# Reading a zinc-finger protein's surface, one edit at a time

A phenylalanine in a loop is the landmark of this site: a large aromatic ring that several of the binder's side chains press against at once. It belongs to a C2H2-type domain-containing protein, and the sequence below may be only one domain of it. The binder is a 90-residue minibinder made of short helices. Everything here, structures and outcomes alike, is computed; no binding has been measured.

Target: MLTIDCKDVLSIKNELLVYVADKVAAIPTLKQHQFTLSTFDDDDIIDADLVISAIKEYLDSIDEGKNFAVISNDRKINITSISGRVIERESVEQSEMFTCTHCGFVTRYQVELNVHMRIHYL

Starting design: NNNSIYVSRAMIRKMIKLIVLILKAQATGDPEVIKEVFDLLEEILSSPGGPEALKEFFRRHPKEFEYFKDFFKNSPKYREFIEEVEELLQ

The landmark is the target's Phe40. Beside it sits the acidic Asp41, and nearby runs a strand, Ile27 to Leu30, that follows two small alanines, Ala25 and Ala26. A target helix adds Val18, Ala21 and Asp22. In the starting model, the binder's helix 1 lies across much of this surface with a row of greasy side chains, while helices 3 and 4 bring Phe57, Arg60, Glu64 and Tyr67 to the loop and strand.

Each variant below changes one or two binder residues of the incumbent, the best design so far. Edits are kept only if the variant is predicted to bind better.

## 1. I12K

What if Ile12, on the binder's helix 1, becomes a lysine? The variant is expected to be a weaker binder, so the incumbent stays. Ile12 rests against the target's Phe40. Lys12 still touches that ring and adds a salt bridge to Asp41, but the binder's Val7 and Arg60 lose their packing on Phe40. The new charge pairing probably doesn't repay the loss of a greasy side chain beside an aromatic one.

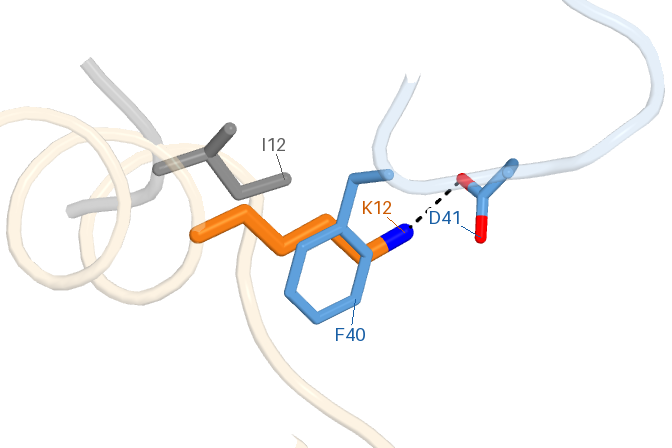
I12K beside the target's Phe40 and Asp41, with the old side chain in gray, the new one in orange and the target's residues in blue. Throughout, dashed lines are the polar contacts of just the one model drawn; the text follows the consensus of the predictions, so the two can differ.

## 2. I16T and S75A

Can Ile16, in the middle of helix 1, become threonine while Ser75, in a loop near the binder's far end, becomes alanine? The modelled interaction gets weaker, and neither edit is kept. Ile16 packs on the target's Ala25, Ala26 and Ile27; Thr16 keeps the last two and loses Ala25. Ala75 only grazes Thr101, where Ser75 had no steady contact. The whole pose also shifts, so the two effects can't be separated, though a smaller, more polar side chain is a plausible handicap in such a greasy spot.

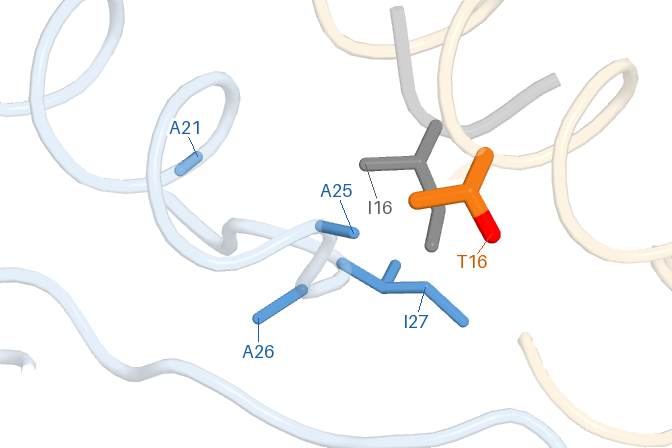
I16T beside the target's Ala21, Ala25, Ala26 and Ile27.

## 3. Y67W and S75A

Does a bigger aromatic help at position 67 on helix 4, with S75A alongside? This variant is expected to be a much weaker binder, and the incumbent is unchanged. Tyr67 hydrogen-bonds through its side chain to the backbone of the target's Leu30. The model can't place the new complex with confidence, so there are no contacts to compare. Tryptophan lacks tyrosine's hydroxyl, which may matter here, but the pairing with S75A leaves the cause open.

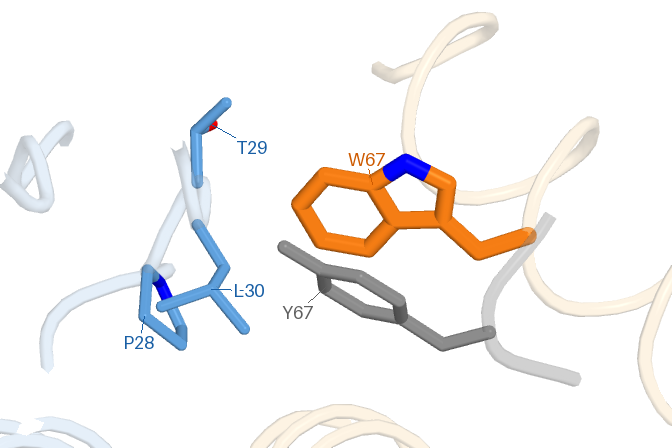
Y67W beside the target's Pro28, Thr29 and Leu30.

## 4. F38L

What does Phe38, on helix 2, contribute if leucine takes its place? Predicted binding hardly moves, and the edit is not carried forward. Phe38 has no steady contact with the target, while Leu38 packs on Thr101. One added contact at the edge of the site seems to be worth little.

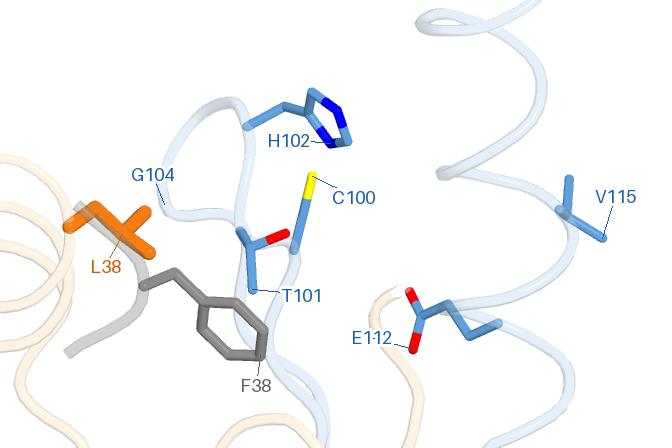
F38L beside the target's Cys100, Thr101, His102, Gly104, Glu112 and Val115.

## 5. R60K

Is any positive charge good enough at position 60 on helix 3? Swapping arginine for lysine gives a variant that is expected to bind less well, so Arg60 stays. Lys60 keeps both the packing on the target's Phe40 and the salt bridge to Asp41. What disappears is the side chain's hydrogen bond to the backbone of Phe40. Arginine has more hydrogen-bonding groups than lysine, which may be why it can serve both partners.

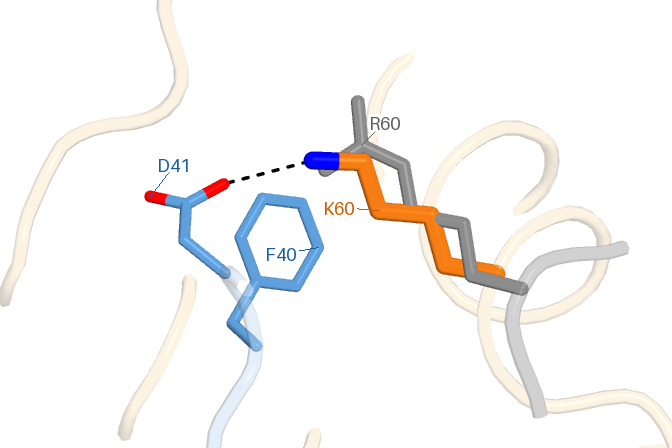
R60K beside the target's Phe40 and Asp41.

## 6. F38V and E64K

What if Phe38 shrinks to valine and Glu64, on helix 4, flips its charge to lysine? The modelled interaction becomes far weaker, and both edits are dropped. Glu64 packs on the target's Ile27 and hydrogen-bonds to Thr29, whereas Phe38 holds nothing steadily. No trustworthy pose comes back for the variant. Reversing the charge at a residue in the interface is the likelier source of trouble, but the pair was not tested apart.

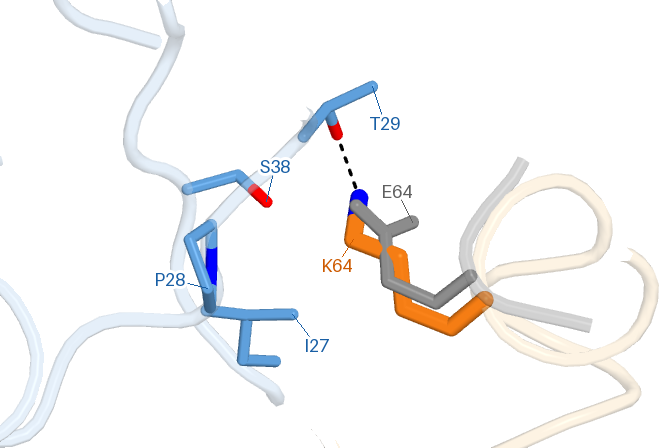
E64K beside the target's Ile27, Pro28, Thr29 and Ser38.

## 7. E64L and S75K

Could position 64 do without polarity altogether, as leucine, with Ser75 changed to lysine? Here too the variant is predicted to bind much more weakly, and the incumbent holds. Again the model does not settle on a reliable complex. Leucine could still offer a greasy surface to the target's Ile27, but it cannot make Glu64's side-chain hydrogen bond to Thr29. That loss may contribute; S75K could too.

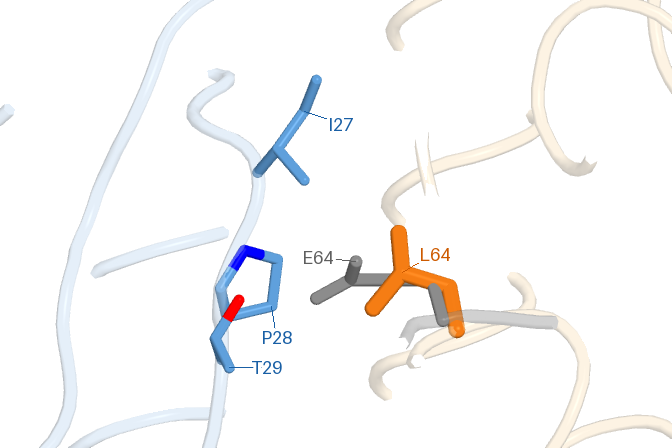
E64L beside the target's Ile27, Pro28 and Thr29.

## 8. I12L and S75E

Is leucine a fair stand-in for Ile12, when Ser75 also becomes glutamate? The pair is expected to make a much weaker binder, and neither edit is adopted. Ile12 packs on the target's Phe40, while Ser75 touches nothing steadily. With the new complex too uncertain to read, the contacts explain neither the result nor which edit drives it.

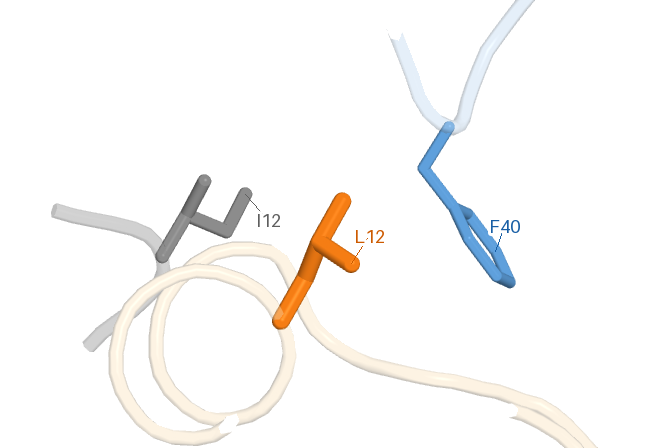
I12L beside the target's Phe40.

## 9. S75R

What does position 75 do when it changes alone, from serine to arginine? The modelled interaction gets weaker, and Ser75 is retained. Neither residue has a steady contact with the target, yet the binder's pose shifts. The contacts don't explain the drop; they show only that a residue outside the interface can still matter to the prediction.

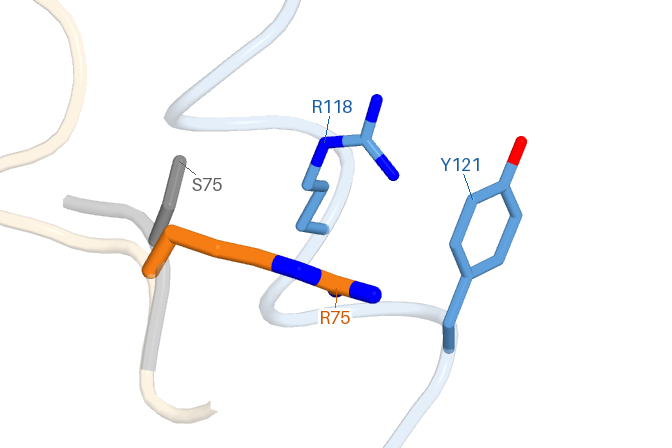
S75R near the target's Arg118 and Tyr121, with the old binder laid onto the new pose.

## 10. A27I

Can Ala27, toward the end of helix 1, make use of a larger side chain, isoleucine? This variant is expected to be a stronger binder, and it becomes the new incumbent, carrying A27I forward. Ala27 just reaches the target's Asn14, while Ile27 packs on both Asn14 and Glu15. The likely reason is size: isoleucine covers surface that alanine is too short to reach.

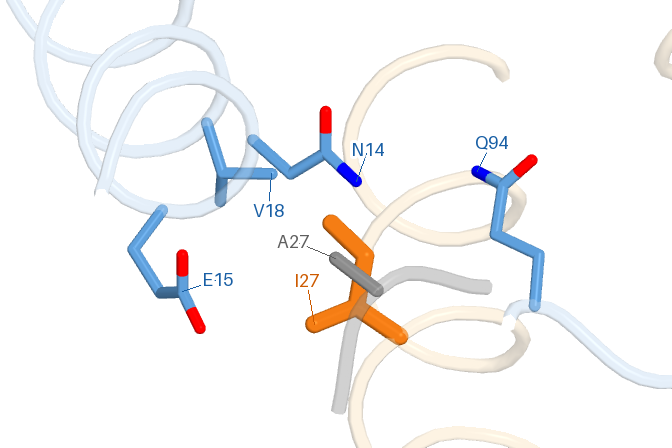
A27I beside the target's Asn14, Glu15, Val18 and Gln94.

## 11. V20P and K24G

How much depends on the middle of helix 1 if Val20 becomes proline and Lys24 becomes glycine? A great deal, it seems: predicted binding is far weaker, and the incumbent stays. Val20 packs on the target's Val18, Ala21, Asp22 and Pro28, and Lys24 packs on Val18. The variant has no pose firm enough to interpret. Proline and glycine both disfavor helices, so the helix itself may suffer, though the two edits can't be ranked against each other.

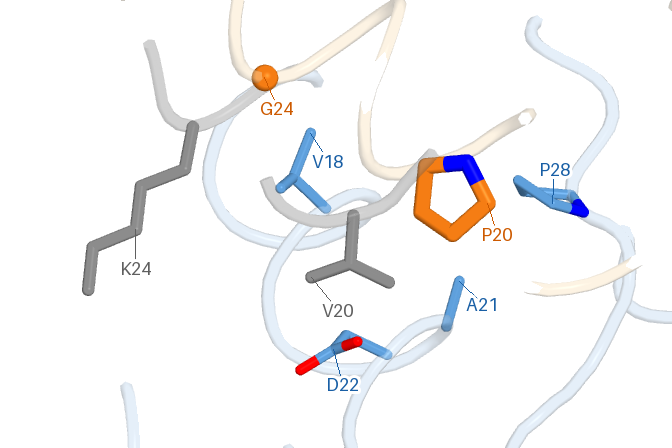
V20P and K24G beside the target's Val18, Ala21, Asp22 and Pro28.

## 12. V20I and E64Q

What about gentler changes, Val20 to isoleucine and Glu64 to glutamine? The modelled interaction gets stronger, and both edits join A27I in the incumbent. Ile20 keeps the target's Ala21, Asp22 and Pro28 but gives up Val18. Gln64 keeps its packing on Ile27 and its hydrogen bond to Thr29, and adds one to the backbone of Pro28. There are costs as the pose shifts: Arg60 loses its hydrogen bond to the backbone of Phe40, and Lys63 its packing on Thr29. Glutamine's uncharged amide may suit this polar edge, but the gain belongs to the pair.

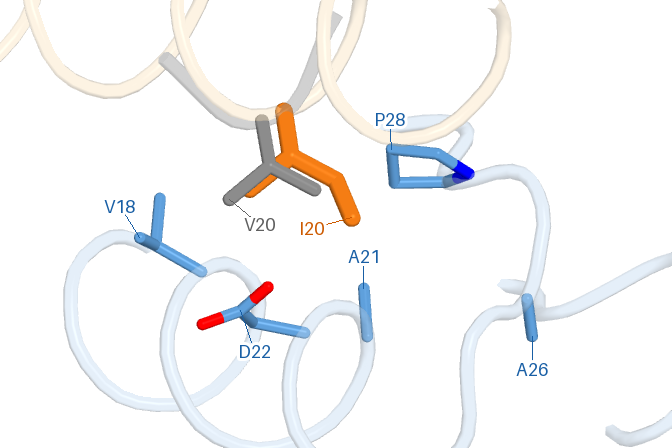
V20I beside the target's Val18, Ala21, Asp22, Ala26 and Pro28.

## 13. I16L

Does it matter which greasy side chain sits at position 16, if isoleucine becomes leucine? Apparently so: the variant is expected to be a much weaker binder, and Ile16 remains. Leu16 still packs on the target's Ile27 but loses Ala25 and Ala26, while the binder's Gln26 picks up Met97. Isoleucine and leucine match in size and greasiness, so the difference is probably one of shape against the two small alanines.

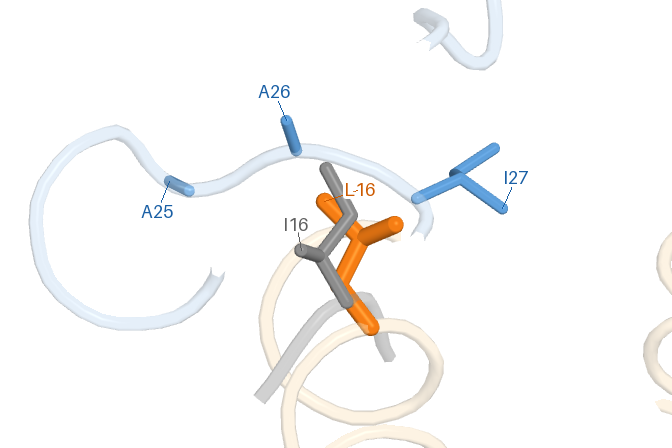
I16L beside the target's Ala25, Ala26 and Ile27.

## 14. P76T

Is Pro76, at the start of the last helix, needed, or will threonine do? The prediction is about even, so the edit is not taken up. Pro76 only brushes the target's His102, and Thr76 has no steady contact. With so little at stake on either side, a flat result is unsurprising.

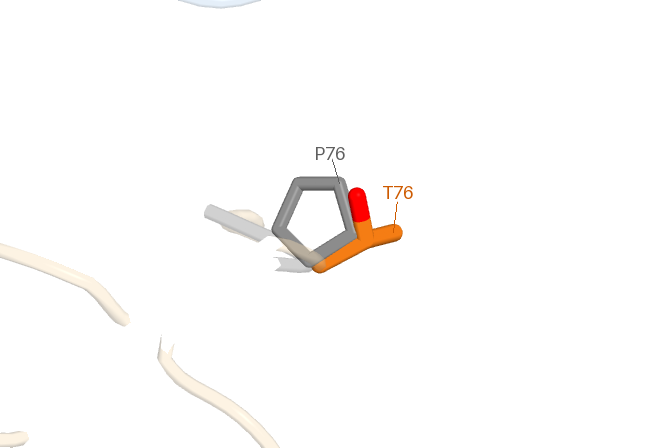
P76T, with the old binder laid onto the new pose and no target residue close enough to be drawn.

## 15. I19L and I27L

Can two isoleucines on helix 1, Ile19 and the newer Ile27, both become leucine? Together they make a variant that is predicted to bind less well, and both isoleucines stay. Leu27 keeps the target's Asn14 and Glu15. Leu19 loses its packing on Pro28 and merely skims Ile27. The visible loss is at position 19, which makes it the likelier culprit, though not a proven one.

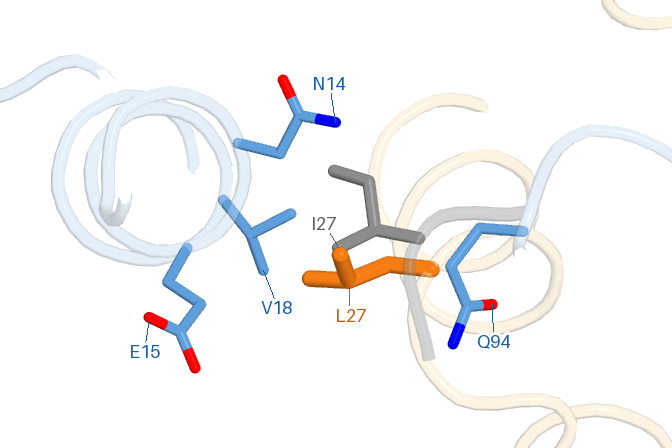
I27L beside the target's Asn14, Glu15, Val18 and Gln94.

## 16. I12L

What does I12L do without a second edit? It is expected to weaken binding, and Ile12 keeps its place. Leu12 still packs on the target's Phe40. Elsewhere, the binder's Phe38 gains Phe105 and Phe71 gains Val106, while Ile16 loses Ala25. Counting gains and losses would not predict this result; a subtle mismatch in side-chain shape is possible, but the contacts don't settle it.

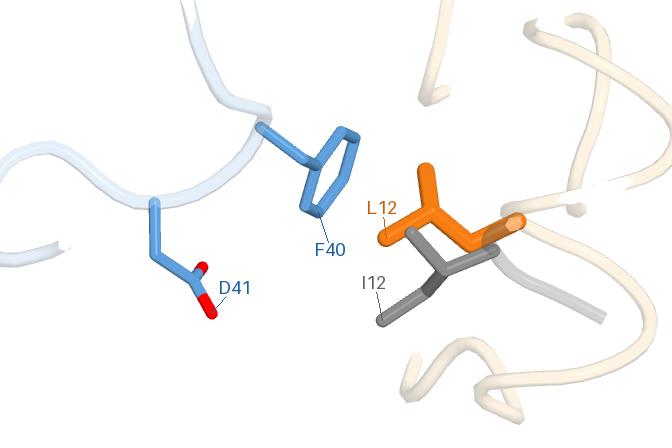
I12L beside the target's Phe40 and Asp41.

## 17. I19Y and L23S

Will helix 1 accept polar groups near the target's Pro28, with Ile19 changed to tyrosine and Leu23 to serine? The modelled interaction becomes much weaker, and the incumbent is kept. Both original residues pack on Pro28. The replacement complex is too poorly defined to show what takes over. A bulkier residue at one position and a small polar one at the other probably disturb this greasy patch, in unknown shares.

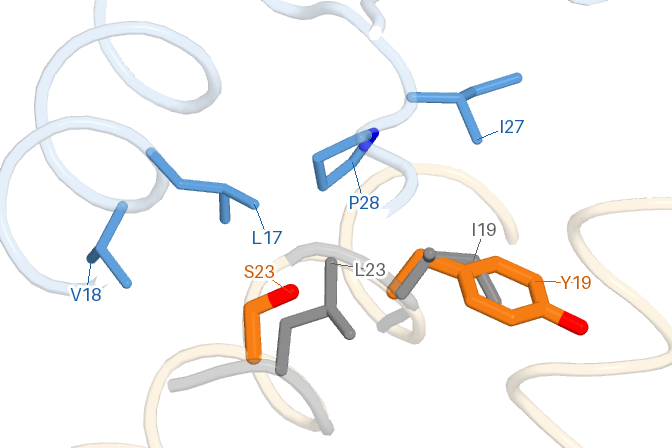
L23S and I19Y beside the target's Leu17, Val18, Ile27 and Pro28.

## 18. F38Y

Does adding a hydroxyl at position 38, by turning phenylalanine into tyrosine, find a partner? Predicted binding stays level, and the incumbent keeps Phe38. Tyr38 lightly touches the target's Gly104, where Phe38 had no lasting contact. So slight a touch offers little reason for a change.

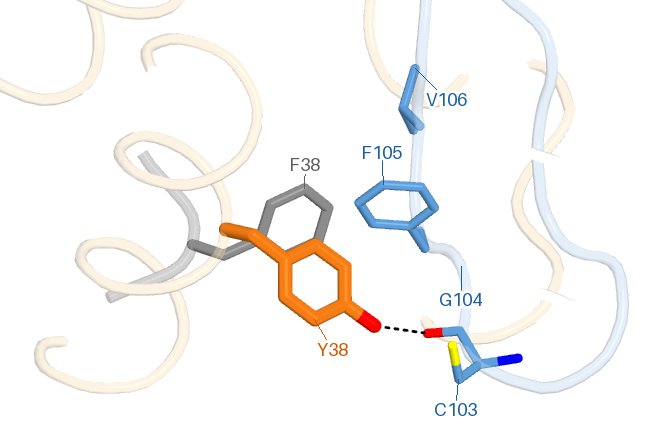
F38Y beside the target's Cys103, Gly104, Phe105 and Val106.

## 19. K35R

Does the kind of positive charge matter at position 35 on helix 2, when lysine becomes arginine? The two are expected to bind about equally well, so Lys35 stays. Neither side chain has a steady contact with the target, and although the pose shifts, the contacts give no reason to prefer one.

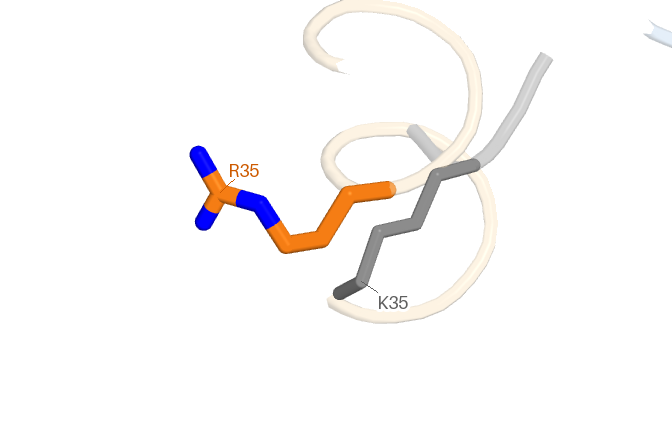
K35R, with no target residue close enough to be drawn.

## The design that remains

The overall best is the starting design plus A27I, V20I and E64Q. It is predicted to be a far stronger binder than the start.

Final design: NNNSIYVSRAMIRKMIKLIILILKAQITGDPEVIKEVFDLLEEILSSPGGPEALKEFFRRHPKQFEYFKDFFKNSPKYREFIEEVEELLQ

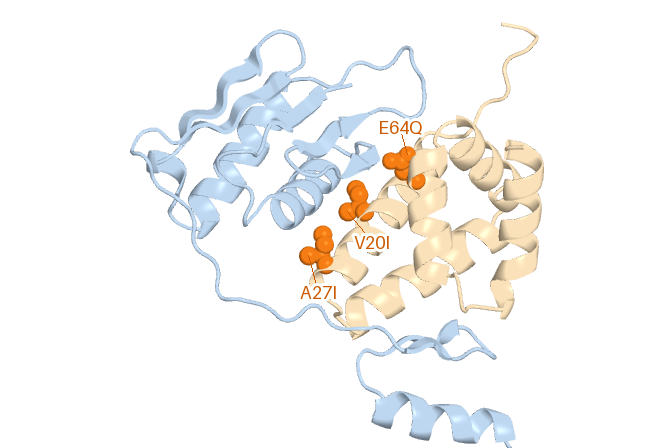
The whole final complex, with the target in pale blue, the binder in pale orange and the side chains that differ from the start as orange spheres.

## What this target wants from a binder

The predictions favor a greasy helix 1 whose side chains fit closely. At position 12, against the target's Phe40, isoleucine is preferred to leucine or lysine. At position 16, against Ala25, Ala26 and Ile27, isoleucine far outdoes leucine, and threonine also falls short in a paired test. Positions 19 and 23 are best left greasy over Pro28, though their edits were never tested alone. Position 20 seems to suit isoleucine, with credit shared with E64Q. Position 27 rewards a side chain large enough to cover Asn14 and Glu15.

Around that core, a few polar residues look valuable. Position 60 favors arginine over lysine near Phe40 and Asp41, even though the final model keeps the salt bridge without the backbone hydrogen bond. Position 64 seems to want a neutral side chain that can hydrogen-bond to Thr29 and the backbone of Pro28; lysine and leucine both appeared in much weaker pairs. Tyr67, which hydrogen-bonds to the backbone of Leu30, is best kept, with the same caution about paired edits.

What to avoid is a charge in place of a greasy contact, a helix-breaking residue in the middle of helix 1, and the assumption that isoleucine and leucine are interchangeable. Positions 35, 38 and 76 look tolerant of the single edits tried, so they offer little leverage. Position 75 deserves care: it has no steady contact, yet changing it to arginine alone weakens the predicted binding.